The target is antitoxin ParD from Yersinia pestis.

Target sequence: MAHVTSVTLGEHLTGFVGEMIQSGRYGNISEVLRDALRLMEAREQRVQHVRDMVLAGTNVPVSHRLMDEIFSAAVKDTSV

Starting minibinder: SKEEKIKELKKLRKLFKKVSKESKNKKALNLAILIVMALKIKDREEREAAIETIEKIIEKLGNKKEKKLLMEMLEVVEKLIE

Backbone model:
């Protein structure tokens, strides 16, 4: 079931949405907002996945060789 | 500065070795590993979520010496990612 909702975007976001429609990337405001919300949802899912991986990682061993590689790479990246 | 970051990385390596040598608790060692691995996370929001989650787990540890060392590691990592 479709719902009609009114939102106030402010001047900057209204201009951005207008640019997206004028460029032809989106057909209307609803398409812009839907795509924006899907991007937010995907981002939140990635963030939650990281939290879950950290919790699981408290029980998973990692080799000392990998740790040496991580430190060496970090030093090398910083030096450049 | 690059020199300051290299100094912090060396400090992080020393702290990791100290946790690895002194910890009888597998969980504390795994947390130390996760702290260092957070440096490899490129996305800012994912990295911040990882660090926040690790910090919450550390706060629940009972061993004060392990907690102190792990919190020092977190502090160093936070300086490195600024």
């Amino acid at each position: 079931m479709a719902h009609v909702t009114s939102v106030t975007l402010g001047e900057h976001l209204t201009g951005f949405v207008g640019e997206m429609i004028q460029s032809g990337r989106y057909g209307n405001i609803s398409e812009v907002l839907r795509d924006a919300l899907r991007l937010m949802e995907a981002r939140e899912q990635r963030v939650q996945h990281v939290r879950d991986m950290v919790l699981a990682g408290t029980n998973v061993p990692v080799s000392h060789r990998l740790m040496d590689e991580i430190f060496s790479a970090a030093v090398k990246d910083t030096s450049v | 500065s690059k020199e300051e970051k290299i100094k912090e990385l060396k400090k992080l390596r020393k702290l990791f070795k100290k946790v690895s040598k002194e910890s009888k608790n597998k969980k504390a060692l795994n947390l130390a590993i996760l702290i260092v691995m957070a440096l490899k996370i490129k996305d800012r929001e994912e990295r911040e979520a990882a660090i926040e989650t690790i910090e919450k787990i550390i706060e629940k540890l009972g061993n004060k010496k392990e907690k102190k060392l792990l919190m020092e590691m977190l502090e160093v990592v936070e300086k490195l990612i600024e």

All structures and effects on binding described here come from a prediction model, with none measured in a laboratory.

## Variant 1

The first mutations to the binder are p.Leu34Ile/p.Ile57Leu. Leu34 in helix 2 rests on target Val54, and Ile57 in helix 3 covers target Val54 and Leu55. The variant ranks about level with the start, which remains the parent sequence for the next mutations. Both new residues keep the same partners, suggesting that this hydrophobic patch accepts either branching pattern.

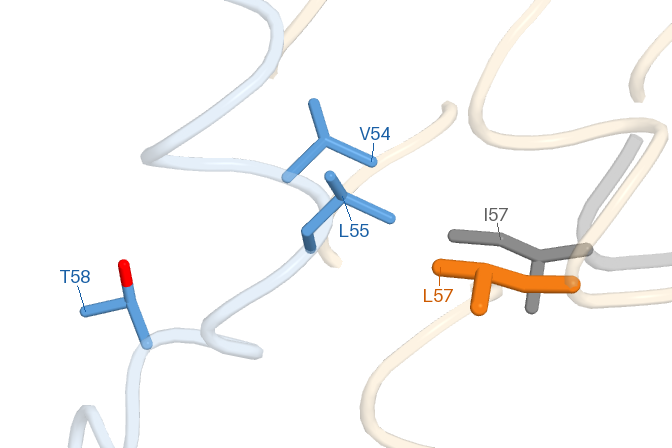
Binder mutation p.Ile57Leu is shown with the old side chain in gray, the new one in orange, and target Val54, Leu55 and Thr58 in blue. Only one of the repeated predictions is pictured each time, with dashes for its possible hydrogen bonds; the description keeps to bonds found in a majority of the models.

## Variant 2

In helix 1, p.Lys2Arg/p.Arg13Lys exchanges basic residues. Lys2 hydrogen-bonds to the backbone of target Val80, while Arg13 forms a salt bridge with target Asp68 and lies against target Phe71. The ranking hardly moves, and the parent sequence stays. The model cannot place this binder reliably, so its contacts cannot be interpreted.

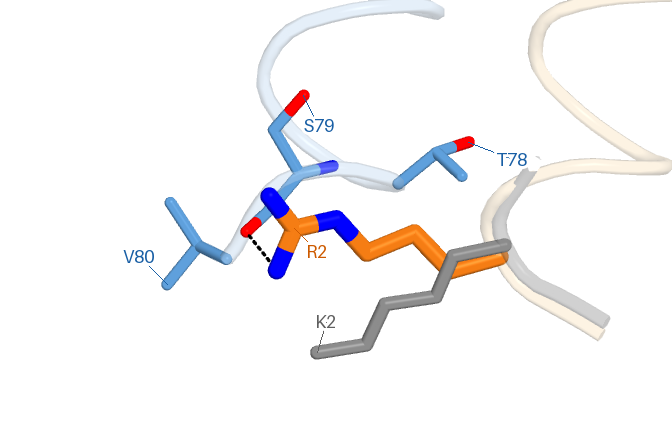
Mutation p.Lys2Arg is shown beside target Thr78, Ser79 and Val80.

## Variant 3

With p.Arg13Lys/p.Ile57Leu, the affected contacts are those of Arg13 with target Asp68 and Phe71, and of Ile57 with target Val54 and Leu55. Predicted affinity is essentially unchanged, and neither mutation is kept. All those contacts survive, as is reasonable for substitutions that preserve charge and hydrophobicity.

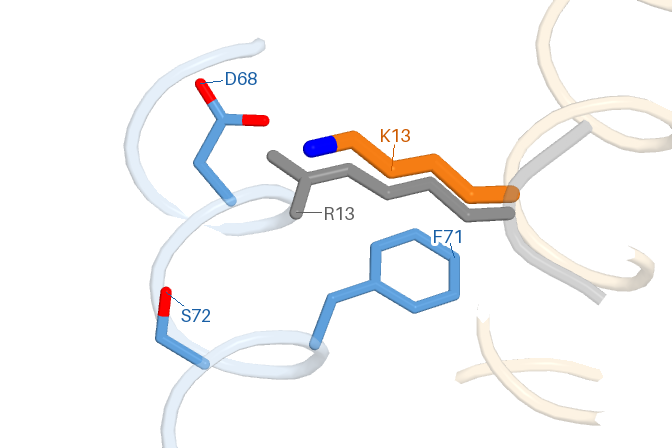
Target Asp68, Phe71 and Ser72 are drawn around p.Arg13Lys.

## Variant 4

The pair p.Arg13Glu/p.Glu78Lys reverses two charges. Binder Arg13 pairs with target Asp68, whereas binder Glu78 in helix 4 has no stable partner on ParD. This variant performs much like the parent sequence in silico and is set aside. Glu13 still touches target Phe71 despite facing the like charge of Asp68, and Lys78 stays off the interface. The original salt bridge therefore seems dispensable.

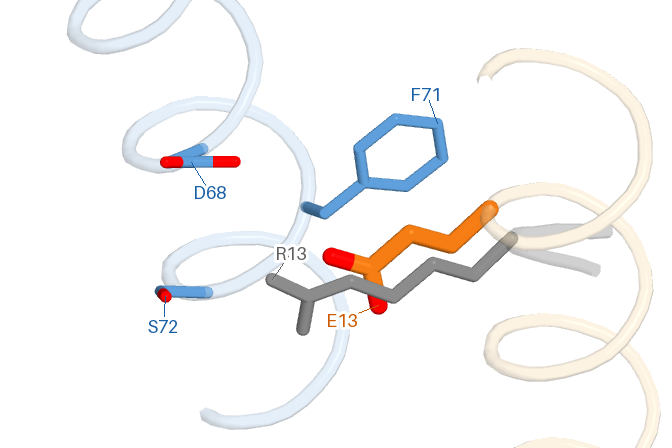
Mutation p.Arg13Glu appears with target Asp68, Phe71 and Ser72.

## Variant 5

Next comes p.Ser20Lys/p.Glu45Asp. Ser20 in helix 1 only grazes target His64, and Glu45 in helix 3 forms a salt bridge with target Arg43. Predicted affinity rises, making this the new parent sequence. Lys20 lies against target His64 and hydrogen-bonds to it, Asp45 keeps the bridge, and binder Ala49 gains contact with target Val47. Lysine's longer reach is a plausible explanation, although the mutations are not tested separately.

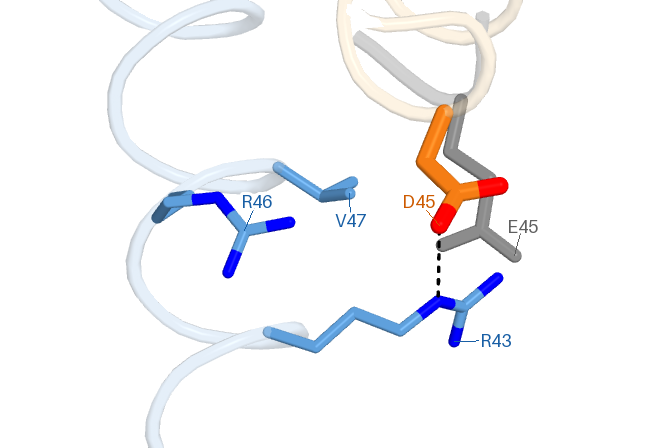
Mutation p.Glu45Asp is shown near target Arg43, Arg46 and Val47.

## Variant 6

Here p.Lys2Ser/p.Asn30Leu replaces residues that hydrogen-bond to the target backbone, Lys2 at target Val80 and Asn30, in helix 2, at target Thr58. Predicted binding is far weaker, and the variant is dropped. No dependable pose emerges. Leucine's side chain cannot hydrogen-bond and serine has much less reach than lysine, so either mutation could be responsible.

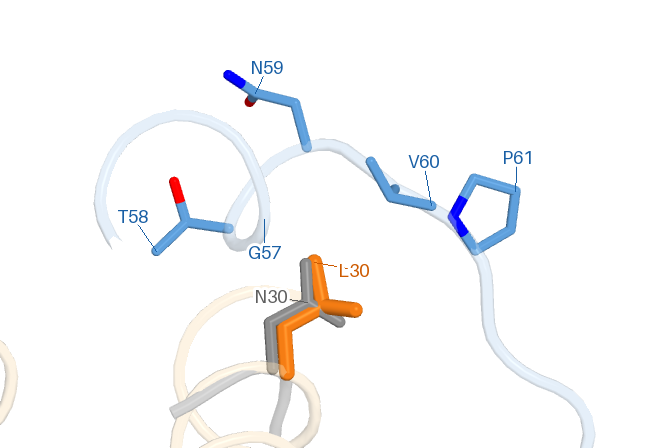
Mutation p.Asn30Leu is drawn with target Gly57 through Pro61.

## Variant 7

This variant combines p.Lys2Tyr/p.Arg13Leu/p.Phe16Ser/p.Met37Ile. Lys2 meets the target's C-terminus, Arg13 touches target Phe71, Phe16 sits on target Met67 and Phe71, and Met37 brushes target Val62 and Ile70. It ranks about the same, leaving the parent sequence in place.

Tyr2 lies along target Ser79 and Val80, Leu13 skims target Phe71, Ser16 retains only that ring, and Ile37 has no lasting contact. Binder Lys20 adds target Met67 and Asp68, which may offset the thinner hydrophobic packing.

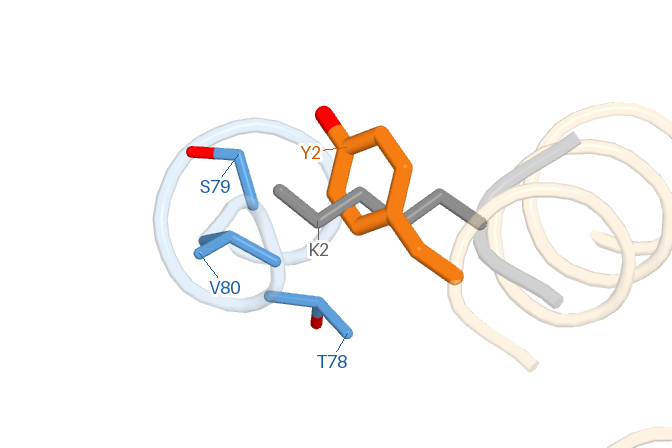
Target Thr78, Ser79 and Val80 accompany p.Lys2Tyr.

## Variant 8

Both mutations in p.Asn30Ser/p.Leu34Gln lie in helix 2. Asn30 hydrogen-bonds to the backbone of target Thr58, and Leu34 contacts target Val54, Gly57 and Thr58. The variant ranks slightly higher and becomes the parent sequence. Ser30 just reaches target Val60, Gln34 stays on target Val54, and binder Ile33 gains target Val60. A smaller residue and a more polar one may ease the fit beside this target loop, but neither can be credited alone.

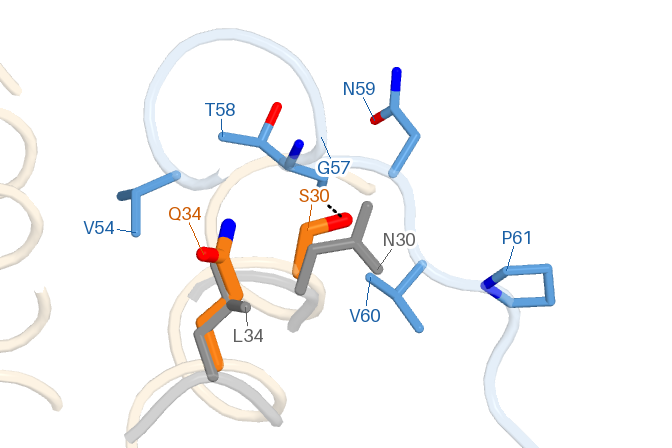
Mutations p.Asn30Ser/p.Leu34Gln are shown with target Val54 and Gly57 through Pro61.

## Variant 9

In p.Arg13Tyr/p.Lys40Ile, the outgoing arginine contacts target Asp68 and Phe71, and the outgoing lysine, in helix 2, leans on target Ile70. Predicted affinity falls, so both mutations are discarded. Tyr13 hydrogen-bonds to target Asp68 and keeps Phe71, but binder Phe16 loses that ring and Ile40 scarcely reaches target Ile70. Crowding by tyrosine or isoleucine's shorter reach could explain the loss.

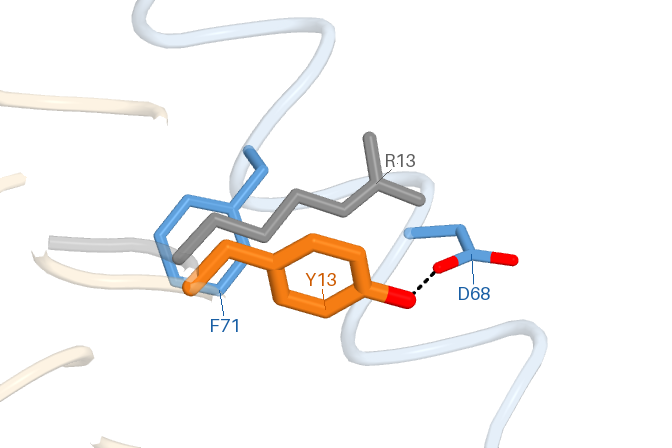
Mutation p.Arg13Tyr appears beside target Asp68 and Phe71.

## Variant 10

The set p.Val36Leu/p.Lys40Asp/p.Asp45Gln/p.Glu46Phe spans helices 2 and 3. Val36 touches target Met67 and Phe71, Lys40 touches target Ile70, and Asp45 and Glu46 pair with target Arg43 and Arg46, respectively. The variant underperforms badly in silico and is not kept. Its placement is too uncertain to read contacts from. Removing acids opposite the target's arginines is one likely cost, though extra bulk at position 36 or charge reversal at 40 may also matter.

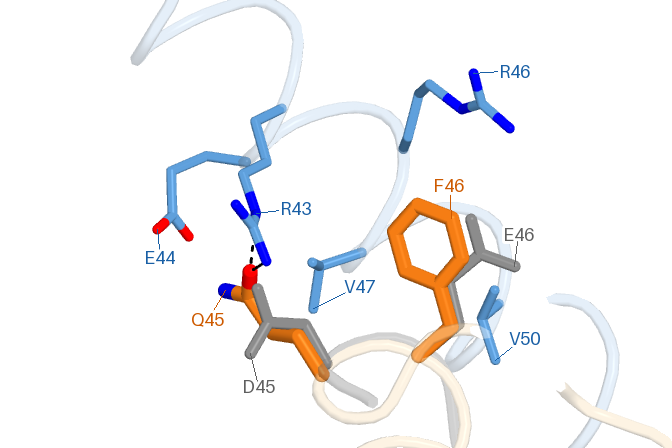
Mutations p.Asp45Gln/p.Glu46Phe are drawn with target Arg43, Glu44, Arg46, Val47 and Val50.

## Variant 11

Tyrosines enter through p.Leu12Tyr/p.Gln34Tyr, where Leu12 meets target Phe71 and Gln34 meets target Val54. Predicted affinity decreases, and the parent sequence stands. Tyr12 keeps its partner and Tyr34 spreads onto target Gly57 and Thr58, yet binder Phe16 loses target Phe71 and binder Arg13 loses its salt bridge. The large rings may make their own contacts at their neighbours' expense.

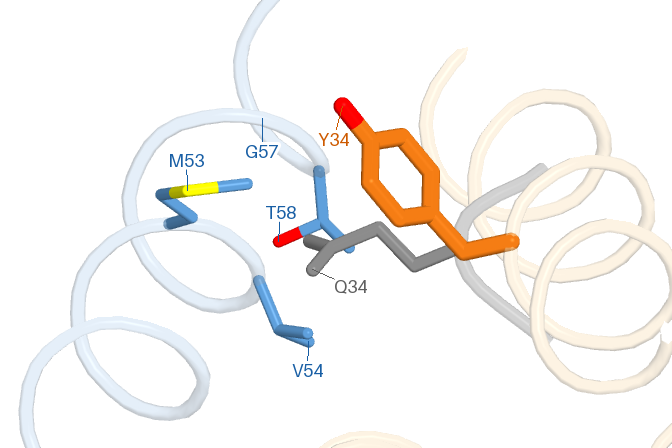
Target Met53, Val54, Gly57 and Thr58 are shown around p.Gln34Tyr.

## Variant 12

The mutations p.Ile6Tyr/p.Asp43Gln alter Ile6 in helix 1, which lightly touches target Thr78 and Ser79, and the loop residue Asp43, which pairs with target Arg46. This variant outperforms the parent sequence in silico and replaces it.

Tyr6 only grazes target Val80, as Gln43 does target Arg46, so their own contacts do not explain the gain. The binder shifts, however, and its Lys20 acquires packing against target Met67 and a salt bridge with target Asp68. The benefit may be indirect.

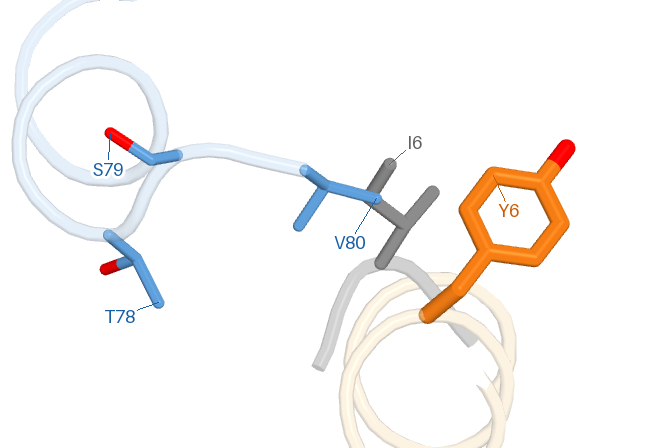
Mutation p.Ile6Tyr is shown near target Thr78, Ser79 and Val80.

## Variant 13

Now p.Lys21Asn/p.Ser30Asn is tried. Lys21 has no consistent target contact, while Ser30 touches target Thr58 and hydrogen-bonds to the backbone of target Val60. The variant ranks lower and is dropped. Asn30 bonds to the backbone of target Thr58 instead, and the pose shifts, separating binder Phe16 from target Phe71 and binder Lys20 from target Met67. That rearrangement may be the cost, but which mutation drives it is unclear.

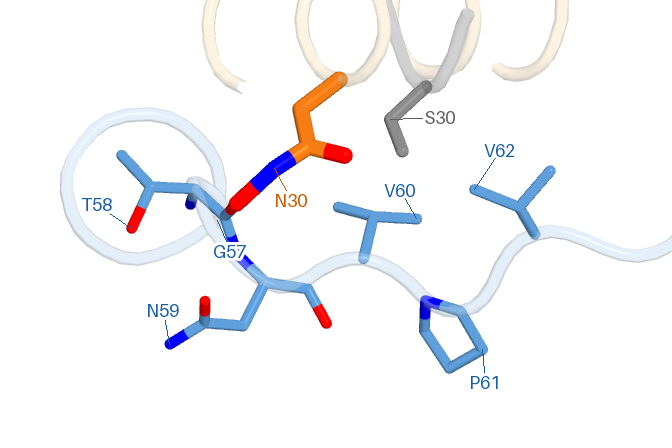
Mutation p.Ser30Asn appears with target Gly57 through Val62.

## Variant 14

The next combination is p.Leu12Ile/p.Lys20Thr/p.Asp45Met/p.Thr53Ser. Leu12 touches target Phe71, and Lys20 engages target His64, Met67 and Asp68. Asp45 pairs with target Arg46, and Thr53 covers target Val54 and Leu55. Predicted affinity falls sharply, and nothing is carried forward.

Ile12 keeps its contact, but neither Thr20 nor Met45, now against target Arg43, can form a salt bridge, and Ser53 loses target Leu55. Lost charge pairing and reduced packing probably add up.

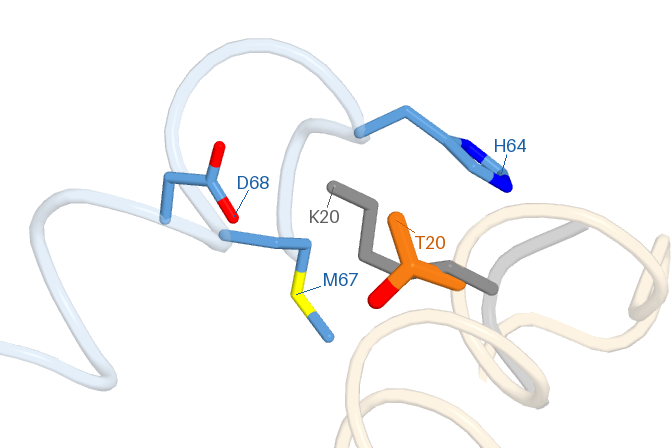
Target His64, Met67 and Asp68 are drawn beside p.Lys20Thr.

## Variant 15

In p.Tyr6Glu/p.Ile57Leu, the old tyrosine brushes target Val80 and the old isoleucine rests on target Leu55 and Thr58. Predicted binding is about as strong as before, so the parent sequence is retained. Glu6 has no stable contact, and Leu57 holds on to target Leu55. An aromatic ring at binder position 6 appears unnecessary here.

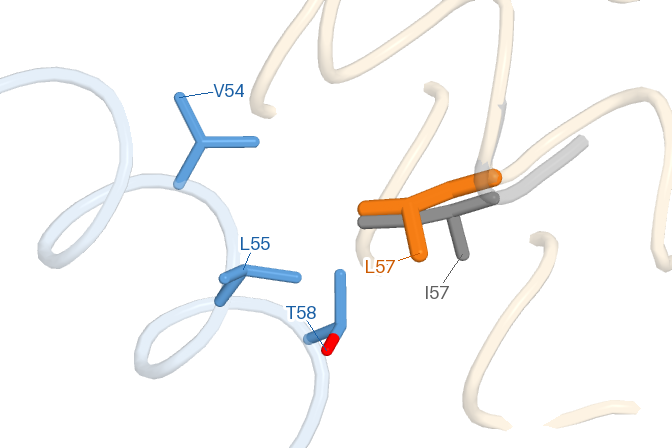
Mutation p.Ile57Leu is shown with target Val54, Leu55 and Thr58.

## Variant 16

Early in helix 2, p.Lys27Leu/p.Leu29Gln replaces Lys27, which skims target Thr58 and Asn59, and Leu29, which touches target Met67. The ranking is effectively a tie, and the variant is not adopted. Leu27 settles on target Thr58 and Gln29 keeps target Met67. Binder Leu31 meanwhile loses target Thr58, so packing may simply be redistributed.

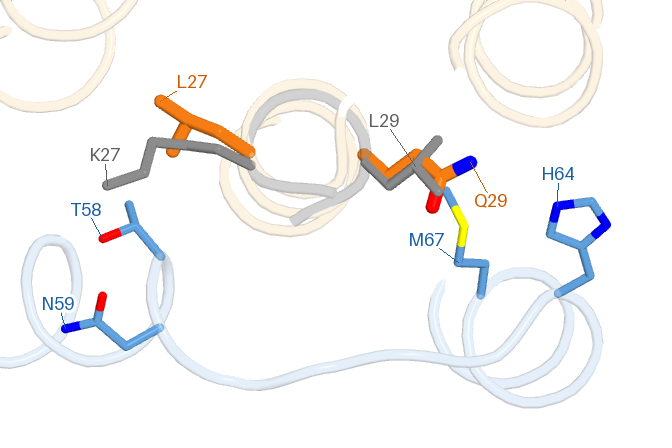
Mutations p.Lys27Leu/p.Leu29Gln appear with target Thr58, Asn59, His64 and Met67.

## Variant 17

This variant carries p.Arg13Lys/p.Lys27Val/p.Ser30Asn/p.Gln43Asp. Arg13 touches target Phe71, Lys27 grazes target Thr58 and Asn59, Ser30 bonds to the backbone of target Val60, and Gln43 hardly reaches target Arg46. Predicted affinity increases, and all four mutations enter the parent sequence.

Lys13 keeps target Phe71, Val27 sits against target Thr58, and Asp43 restores the salt bridge with target Arg46. Asn30 hydrogen-bonds to the backbone of target Gly57, Thr58 and Val60, while binder Lys26 gains target Asn59 and Val62. An amide can both donate and accept hydrogen bonds, which suits exposed backbone. Since p.Ser30Asn also occurs in the lower-ranking variant 13, any benefit probably depends on the accompanying residues.

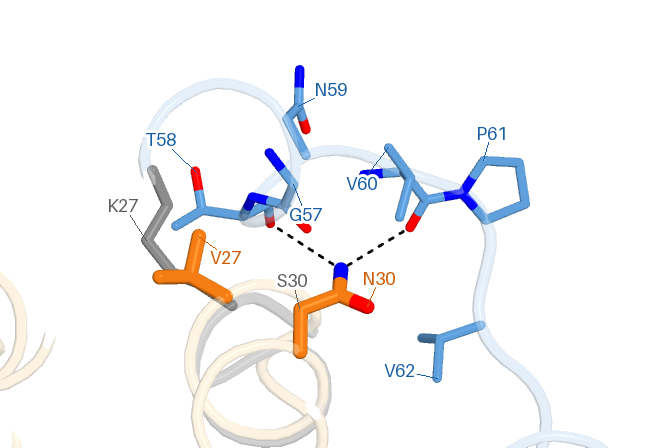
Mutations p.Lys27Val/p.Ser30Asn are drawn with target Gly57 through Val62.

## Variant 18

With p.Lys13Arg/p.Gln34Ile, the residues replaced are Lys13, against target Phe71, and Gln34, which touches target Val54 and hydrogen-bonds to its backbone. The variant ranks far lower and is rejected. Arg13 pairs with target Asp68, and Ile34 contacts target Val54, Gly57 and Thr58 without the hydrogen bond. Binder Lys20 loses its bonds to target His64 and Asp68 and its contact with target Met67.

Similar mutations are neutral in variants 1 and 3, but there position 34 has no hydrogen bond to lose and Lys20 is absent. Losing the amide, competition for target Asp68, or both could account for the drop.

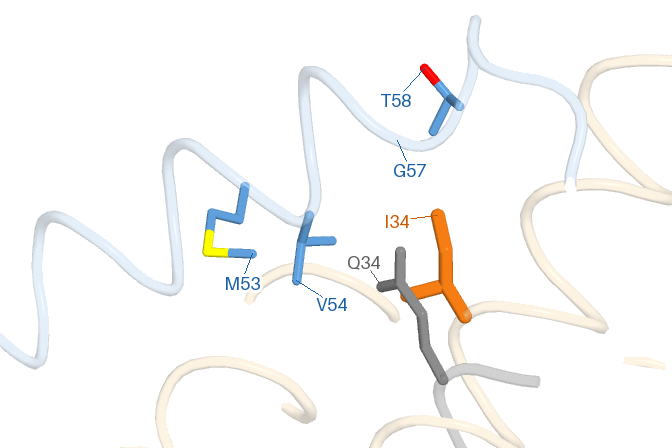
Mutation p.Gln34Ile is shown beside target Met53, Val54, Gly57 and Thr58.

## What ParD wants from a binder

The best design overall is variant 17: SKEEKYKELKKLKKLFKKVKKESKNKVALNLAIQIVMALKIKDRDEREAAIETIEKIIEKLGNKKEKKLLMEMLEVVEKLIE

It ranks far higher than the start, with moderate confidence in its predicted interface. Its net mutations are p.Ile6Tyr/p.Arg13Lys/p.Ser20Lys/p.Lys27Val/p.Leu34Gln/p.Glu45Asp.

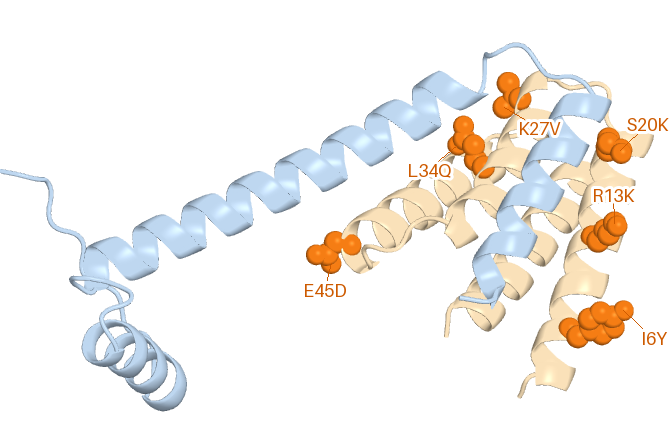
The final complex shows the target in pale blue, the binder in pale orange, and side chains that differ from the start as orange spheres.

The predictions favor a hydrophobic face, built from binder Leu9, Leu12, Phe16, Leu29, Ile33, Val36 and Met37, against target Met67, Ile70, Phe71 and Val75. Binder Thr53 and Ile57 cover the patch around target Val54 and Leu55, with leucine also tolerated at 57.

Around that face, they favor a long, positive side chain at binder position 20 for target His64, Met67 and Asp68, and amides at 30 and 34 for the target backbone from Val54 to Val60. Acids at binder positions 43, 45 and 46 complement target Arg43 and Arg46. Binder positions 6 and 13 accept a wider range of residues, depending on their neighbours.

The modelled results argue against shortening Lys20, putting hydrophobic or aromatic residues in place of those amides, stripping the acidic patch, or adding bulk that parts binder Phe16 from target Phe71. Every variant changes several residues, so each of these preferences remains an inference.